The target was a Katanobacteria protein containing the N-terminal domain of the ATP synthase F1 delta/epsilon subunit.

Target sequence: MLNTIPKDIKLFLNMQSQDRVFHKGGVETVTGLNDKGEFDILPQHANFISLVRNYIIIDKGLKTEKKFAIAKGILRTTKNRVDIFLD

Its site, a patch of strands and neighbouring loops, was paired with an antibody Fv.

Starting Fv: VH: QVQLVQSGAEVKKPGASVKVSCKASGYDFDGYEIHWVRQAPGQGLEWMGRINPLAGLTKYAPRLQDRVTMTRDTSTSTVYMELSSLRSEDTAVYYCARSTVVEDITGPNEFYWGQGTTVTVSS VL: DVVMTQSPLSLPVTLGQPASISCKSSQSVQLTPNFYLLNWFQQRPGQSPRRLIYKASDRDSGVPDRFSGSGSGTDFTLKISRVEAEDVGVYYCMQDLHSPATFGQGTRLEIK

Structure prediction before any mutation:
């Protein structure tokens, strides 16, 4: 299963507020929380827009994992790009 | 080891400008914010603003936003704070400080201060 | 601007005795449940400040466990369980949720 993930396909994450950058660069996964629960964004994900609350996790379960506490924001995906705009 | 080394003391006349540098070493310059905080003689700490070196994105204290500019040079890992139209009440020690974004809860973080730069404004 | 009010402003303490410093914010500094953007700094005479506590209660790296932070909402406390001679200095609380970030007035701790 793990051997089938293309090495050259990653997400590009831009996560910022109006005056602060939280992350800008390649990541393996993005995990967020909305009113329906926790969700994961993987490479080659379909277009998706969601509110996010409480936390964002980058590379959940990997050595490169990062966690952010957030109040609320908007997550938007297109192809292999994730944009998160925090309030 | 993380170091923030600031430029030397400055003596200025009212109406002039001062530009203080803060050279960072020992860490990934783009990964952390730099804050500027000043302290007038015998007084407490005043936050002036912050800069994110990765994007050059800034936030300034409203009291100072007309007079303060923060920039960075990624090739030298250096942040600059320029304060214009100096007044005698701008006499202070100016500190740069490195911090993770406060929302990052991945693990323990550290907060490092530069040694401070004394700016004296006198006629 | 969020006003951070510290008390007392001057705190003489006997060596080995506890010390307690209060910080009250004019607005909530809570980002999410149980996550407060409230810091405590120590400034020893002639030195740059040093962070002691972040998130209201988390000790920064290398900070002795005799320092502890607590509080919620708008009321926060820094405690030193047993004051040592090296603890002399000025202590500041700071919030970084609301722009601009603001500091308390400072509490000068001295050994009596």
């Amino acid at each position: 299963m793990l051997n089938t993930i293309p090495k050259d396909i990653k997400l590009f994450l831009n996560m910022q507020s109006q005056d602060r950058v939280f992350h800008k660069g390649g990541v393996e996964t993005v995990t967020g929380l909305n009113d329906k629960g926790e969700f994961d964004i993987l490479p080659q994900h379909a277009n998706f827009i969601s509110l996010v609350r409480n936390y964002i996790i980058i590379d959940k379960g990997l050595k490169t994992e990062k966690k952010f506490a957030i109040a609320k924001g908007i997550l938007r995906t297109t192809k292999n790009r994730v944009d998160i705009f925090l309030d | 080891q993380v170091q923030l080394v600031q430029s030397g003391a400055e003596v200025k006349k009212p109406g002039a400008s001062v530009k203080v540098s803060c050279k960072a070493s020992g860490y990934d310059f783009d990964g952390y914010e730099i804050h500027w905080v000043r302290q007038a003689p015998g007084q407490g700490l005043e936050w002036m603003g912050r800069i994110n070196p990765l994007a050059g994105l800034t936030k300034y204290a409203p009291r100072l936003q007309d007079r303060v500019t923060m920039t960075r040079d990624t090739s030298t890992s250096t942040v600059y704070m320029e304060l214009s139209s100096l007044r005698s009440e701008d006499t202070a020690v100016y500190y740069c400080a490195r911090s993770t974004v406060v929302e990052d809860i991945t693990g323990p973080n550290e907060f490092y201060w530069g040694q401070g730069t004394t700016v004296t404004v006198s006629s | 601007d969020v006003v951070m009010t510290q008390s007392p402003l001057s705190l003489p303490v006997t060596l080995g005795q506890p010390a307690s410093i209060s910080c009250k914010s004019s607005q909530s500094v809570q980002l999410t449940p149980n996550f407060y953007l409230l810091n405590w700094f120590q400034q020893r005479p002639g030195q740059s400040p040093r962070r002691l506590i972040y998130k209201a209660s988390d000790r920064d790296s290398g900070v002795p466990d005799r320092f502890s932070g607590s509080g919620s909402g708008t009321d926060f406390t820094l405690k030193i369980s047993r004051v040592e001679a090296e603890d002399v200095g000025v202590y500041y609380c700071m919030q970084d949720l609301h722009s601009p970030a603001t500091f308390g007035q400072g509490t000068r701790l001295e050994i009596k």

The site comprised target strand residues F22 and K66 through A71, with loop residues D19, R20, V21, N54 and E65. Below, binder residues are marked HC (heavy chain) or LC (light chain), and unmarked residues belong to the target. Numbering is sequential along each chain rather than by an antibody scheme. All structures and outcomes came from computational prediction of the interface, and none was measured. The starting Fv served as the first running best.

## Design 1

The first design combined HC I105->V + LC T32->F. HC I105 had formed a backbone hydrogen bond with K67 and rested against K67, F68 and A69, while LC T32 lay against N54. The predicted interaction with the target suffered. No reliable pose emerged, so the contacts could not show which swap was responsible.

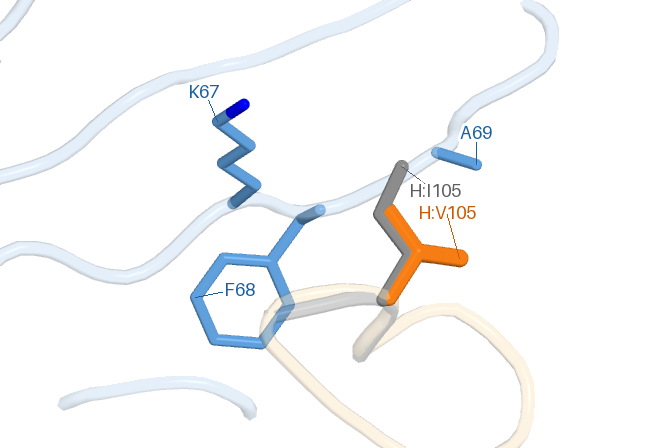
HC I105->V is shown beside target K67, F68 and A69, with the old side chain gray, the new one orange and target residues blue. In every panel, a dashed line is a polar contact in that particular model; the description keeps to bonds found in a majority of the models.

## Design 2

In HC N52->D + LC Q30->E, two amides became acids. HC N52 had touched V21 and hydrogen-bonded to its backbone, whereas LC Q30 had no lasting target contact. With both swaps in place, the binder was predicted to bind about as well as before. HC D52 only grazed V21 and LC E30 remained uninvolved, suggesting that the hydrogen bond was dispensable. Neither swap was kept.

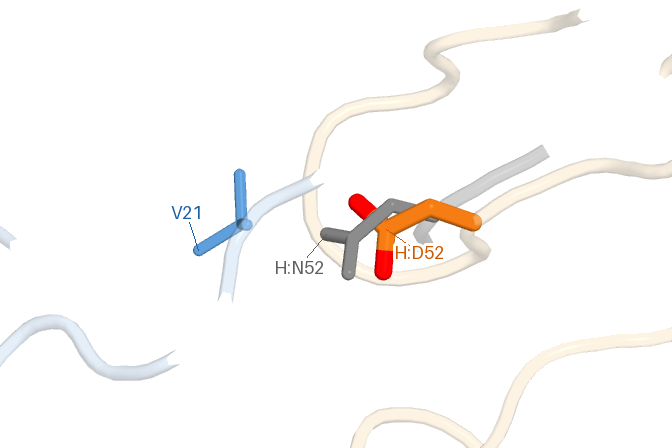
HC N52->D is shown beside target V21.

## Design 3

Next came HC V102->P + LC T32->I. HC V102 had only brushed R20, and LC T32 had contacted N54. One would expect this variant to bind far more tightly than the running best, which it replaced.

HC P102 settled against R20, while LC I32 lightly touched N54, A69, I70 and A71. HC L57 gained contact with V21, and HC N52 lost its hydrogen bond. Proline restricts the backbone and may have steadied the third heavy-chain loop, although neither swap was tested alone.

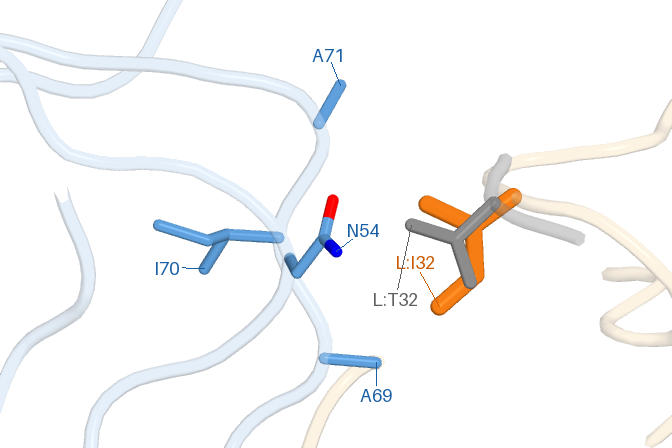
LC T32->I is shown with target N54, A69, I70 and A71.

## Design 4

The swaps HC E103->Y + LC D96->I removed two acids, each salt-bridged to R20. HC E103 had also contacted F22 and A69, sharing a backbone hydrogen bond with the latter. Versus the running best, this variant was predicted to be the weaker binder. HC Y103 kept the backbone bond and F22 contact, but both salt bridges vanished and HC V101 parted from R20. Withdrawing two charge partners at once probably left the arginine less well held.

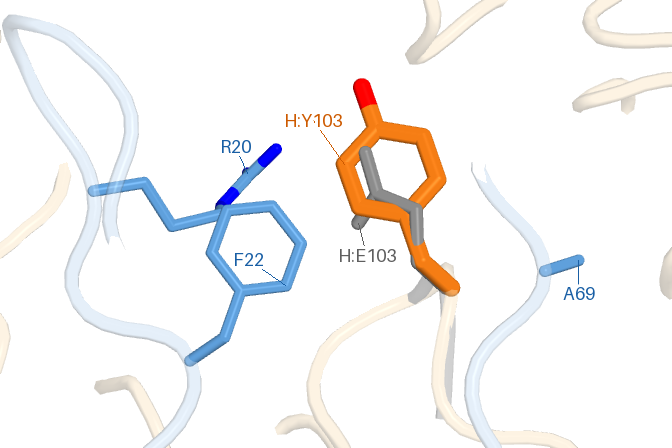
HC E103->Y is shown with target R20, F22 and A69.

## Design 5

This design carried HC H35->I + HC R50->N. HC H35 had grazed R20. HC R50 had held D19 through a salt bridge and a hydrogen bond to its backbone, and lay against R20 despite their like charges. Predicted binding was greatly weakened, and no dependable pose was found. Loss of the D19 pairing was a plausible cause, though the histidine swap may have contributed.

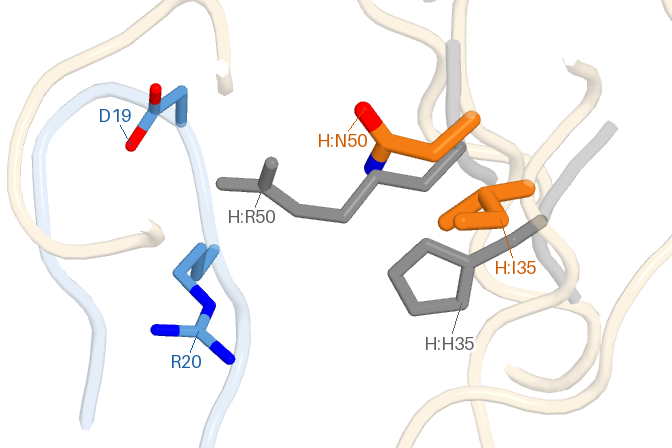
HC H35->I + HC R50->N is shown near target D19 and R20.

## Design 6

In HC T100->Q + HC E103->Y, the threonine had made no steady target contact, while the glutamate had engaged R20, F22 and A69. The modelled interaction suffered. HC Q100 stayed out of the interface, and HC Y103 retained F22 and A69 without touching R20. HC R50 also lost its hydrogen bond to D19. In this setting, the tyrosine apparently offered too little in exchange for the salt bridge.

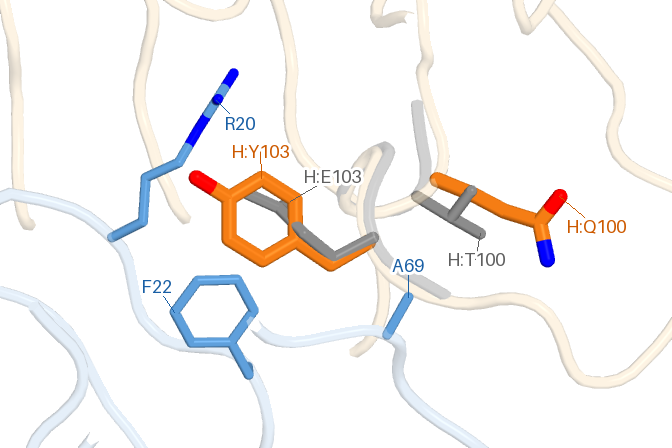
HC T100->Q + HC E103->Y is shown with target R20, F22 and A69.

## Design 7

The pair HC E103->F + LC D96->T again replaced two salt-bridge partners of R20. With these swaps in place, the binder was expected to bind far worse. HC F103 kept F22 and the backbone bond to A69, but LC T96 made no steady contact, and HC V101 lost R20. As in design 4, stripping partners from the arginine was the likely cost.

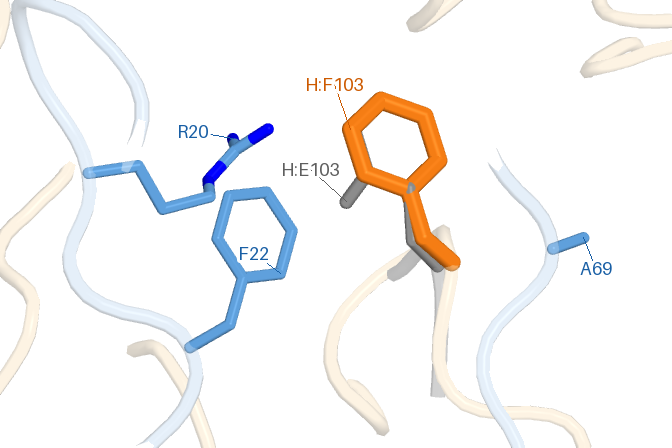
HC E103->F is shown with target R20, F22 and A69.

## Design 8

With HC E33->D + HC E103->D, two glutamates that had formed salt bridges to R20 each became one carbon shorter. One would expect this variant to bind much more weakly than the running best. HC D33 kept its salt bridge but no longer nestled against R20, HC D103 lost its bridge, and HC L57 separated from R20 and V21. Preserving charge was apparently insufficient when reach changed.

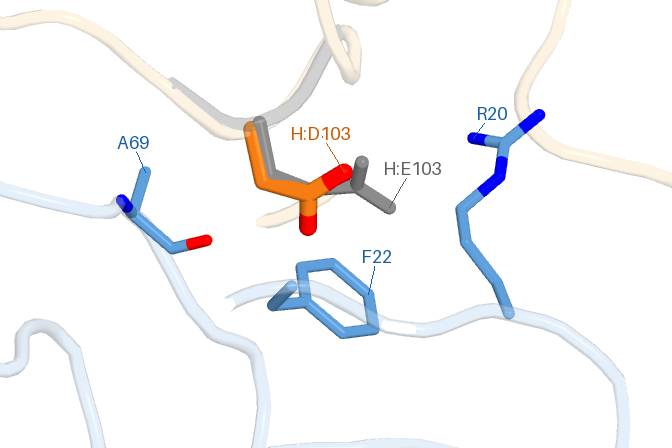
HC E103->D is shown with target R20, F22 and A69.

## Design 9

The next swaps were HC V101->K + LC D96->G. HC V101 had sat among R20, F22 and F68, and LC D96 had paired with R20. Versus the running best, this was predicted to be a far weaker binder. HC K101 retained only F22, and LC G96 had no steady contact. Lysine probably suited neither the aromatic rings nor the positive arginine, and the missing acid could have compounded the problem.

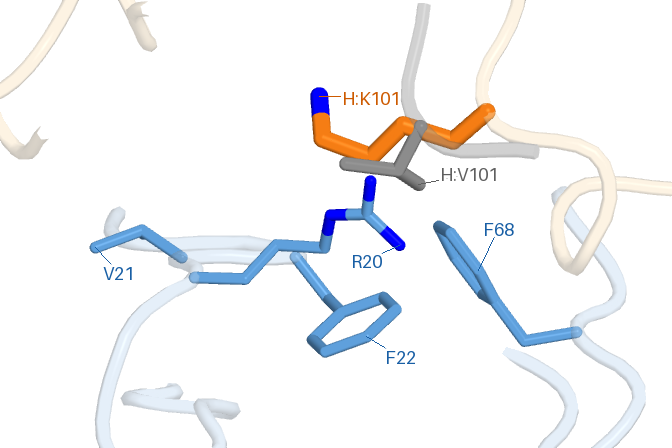
HC V101->K is shown among target R20, V21, F22 and F68.

## Design 10

This design introduced HC L57->R + HC T106->F. HC L57 had covered D19, R20 and V21, while HC T106 had leaned on K66 and hydrogen-bonded to the K67 backbone. Computed binding fell sharply, leaving no trustworthy pose. Added positive charge near R20 and loss of the threonine hydroxyl were both possible causes.

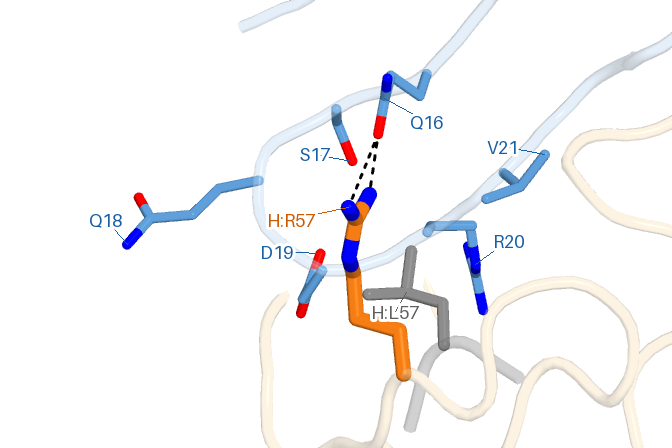
HC L57->R is shown beside the target stretch from Q16 to V21.

## Design 11

In HC R50->E + LC S99->Y, the arginine paired with D19 became an acid, and a serine that had skimmed D19 became a bulky aromatic. The predicted interaction suffered badly, and the Fv could not be placed with confidence. Glutamate might have repelled D19, while tyrosine might have crowded it.

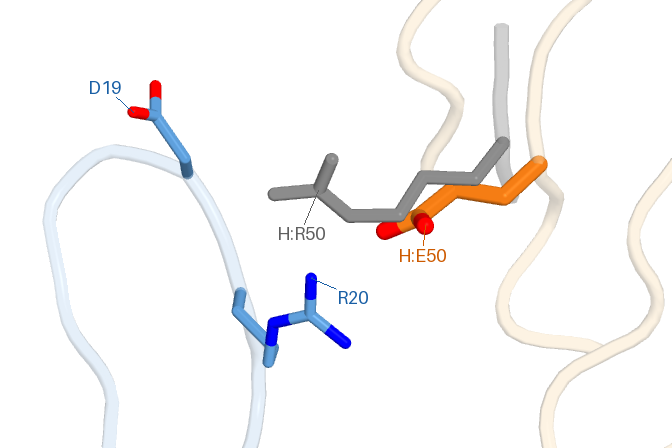
HC R50->E is shown near target D19 and R20.

## Design 12

The swaps HC R50->K + HC E103->R altered salt-bridge partners of D19 and R20, respectively. With both in place, the binder was predicted to bind far worse. No reliable pose was available to explain this. The new arginine may have repelled R20, and lysine may have failed to reproduce the geometry of HC R50.

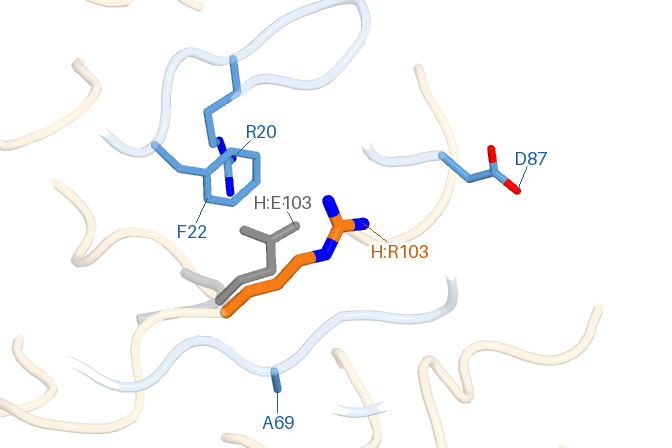
HC E103->R is shown with target R20, F22, A69 and D87.

## Design 13

Here HC N52->D + HC V101->F changed an asparagine resting on V21 and a valine touching R20, F22 and F68. One would expect this variant to bind more tightly, and it became the running best.

HC F101 lay against R20 and F22, HC D52 only brushed V21, and HC A55 gained contact with V21. Several contacts were lost, including the hydrogen bond from HC R50 to D19. The aspartate had appeared in the neutral design 2, hinting that the broad aromatic face helped, but no variant isolated that effect.

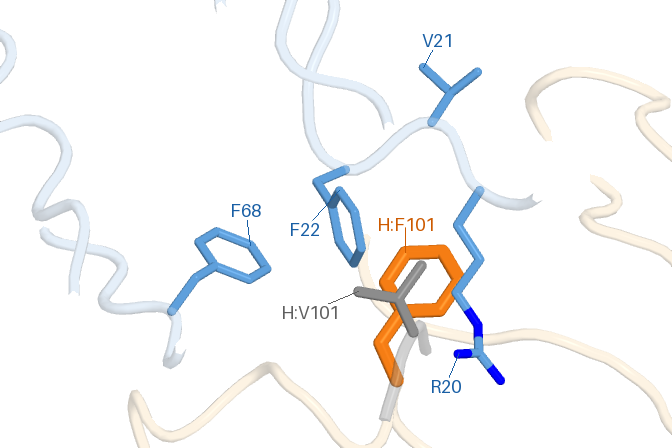
HC V101->F is shown among target R20, V21, F22 and F68.

## Design 14

The pair HC E103->T + HC I105->V shortened two residues whose backbones bonded to A69 and K67. The glutamate had also engaged R20 and F22, and the isoleucine had spanned K67 through A69. Versus the running best, this was predicted to be about an equally good binder, and it was not adopted. Both backbone bonds survived, although the salt bridge and some packing disappeared. With HC F101 present, these positions seemed to depend mainly on their backbones.

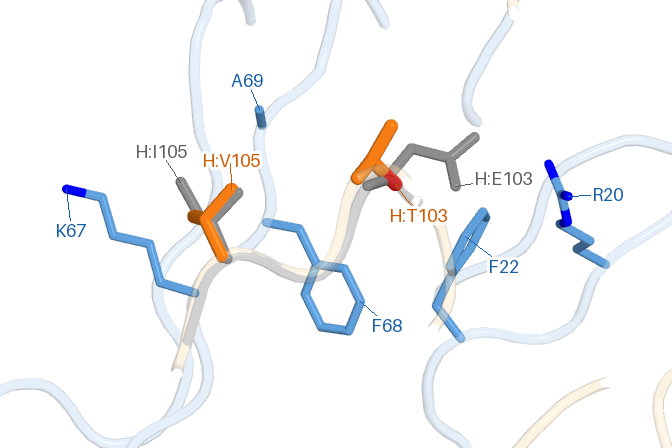
HC E103->T + HC I105->V is shown with target R20, F22, K67, F68 and A69.

## Design 15

This design combined HC E103->Y + LC I32->L. HC E103 had engaged R20, F22 and the A69 backbone, while LC I32 rested on N54. Predicted binding improved, and both swaps entered the running best.

HC Y103 now lay against R20 as well as F22 and kept its backbone bond, while LC L32 reached both N54 and I70. HC F101 gained F68, and new hydrogen bonds linked LC D96 to R20 and LC S99 to D19. The same tyrosine had missed R20 in designs 4 and 6, so its value probably depended on its neighbours, though the leucine could also have supplied the gain.

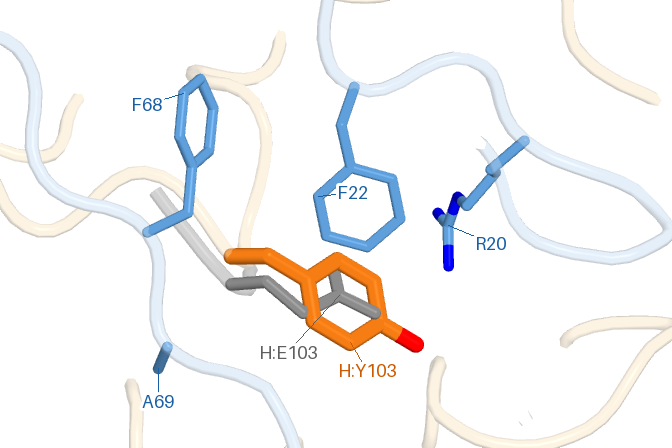
HC E103->Y is shown with target R20, F22, F68 and A69.

## Design 16

In HC F101->Y + LC L32->I, the ring touching R20, F22 and F68 gained a hydroxyl, and the leucine touching N54 and I70 reverted to isoleucine. The modelled interaction suffered greatly. HC Y101 traded its packing for a hydrogen bond to the V21 backbone, LC I32 made only glancing contacts, and the two recently gained light-chain hydrogen bonds disappeared. The hydroxyl may have displaced the ring, although the swaps were not separated.

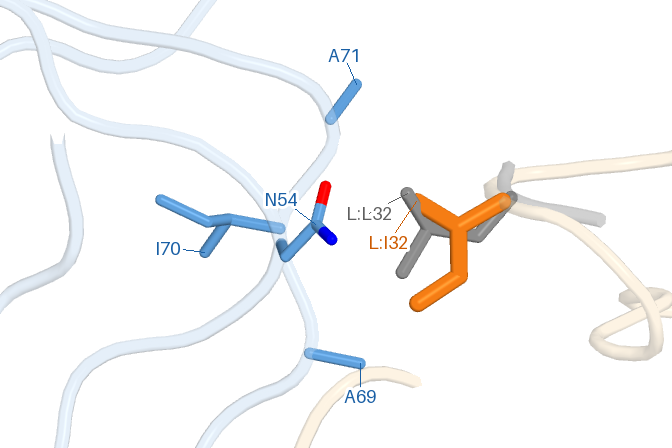
LC L32->I is shown with target N54, A69, I70 and A71.

## What the predictions favored

The overall best was design 15, predicted to bind far better than the starting Fv and modelled with a confident interface. It carried HC N52->D + HC V101->F + HC V102->P + HC E103->Y + LC T32->L.

Final Fv: VH: QVQLVQSGAEVKKPGASVKVSCKASGYDFDGYEIHWVRQAPGQGLEWMGRIDPLAGLTKYAPRLQDRVTMTRDTSTSTVYMELSSLRSEDTAVYYCARSTFPYDITGPNEFYWGQGTTVTVSS VL: DVVMTQSPLSLPVTLGQPASISCKSSQSVQLLPNFYLLNWFQQRPGQSPRRLIYKASDRDSGVPDRFSGSGSGTDFTLKISRVEAEDVGVYYCMQDLHSPATFGQGTRLEIK

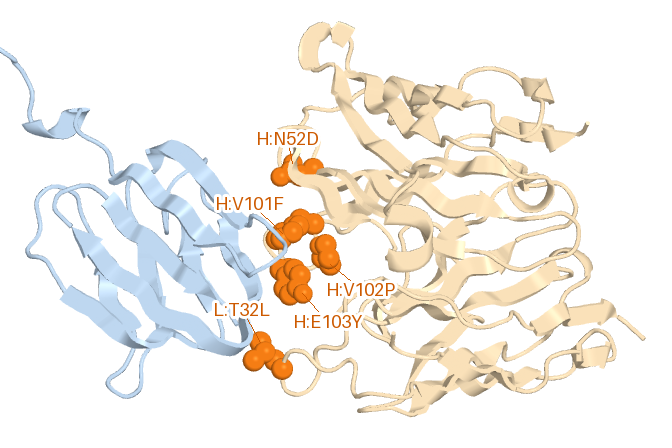
The final complex is shown with the target pale blue, the binder pale orange and side chains that differ from the start as orange spheres.

The predictions favored complementary charges around the target loop: acids at HC 33 and LC 96 for R20, and arginine at HC 50, assisted by the small, polar LC S99, for D19. Beside these they favored nonpolar surface, with HC L57 over R20 and V21, and HC F101 against R20, F22 and F68, followed by proline at HC 102. HC 103 accepted glutamate or, in designs containing HC F101, threonine or tyrosine.

Along the target strand, the favored arrangement preserved backbone bonds from HC 103 to A69 and HC 105 to K67, with HC D104 pairing with K66 and HC T106 bonding to the K67 backbone. Hydrophobic LC L31, LC L32 and LC F35 together covered N54 and A69 through A71.

Because swaps came in pairs, the warnings remained inferences. The predictions disfavored replacing HC R50 or LC D96, shortening both glutamates beside R20, adding a hydroxyl to HC F101, and placing positive charge at HC 57, HC 101 or HC 103.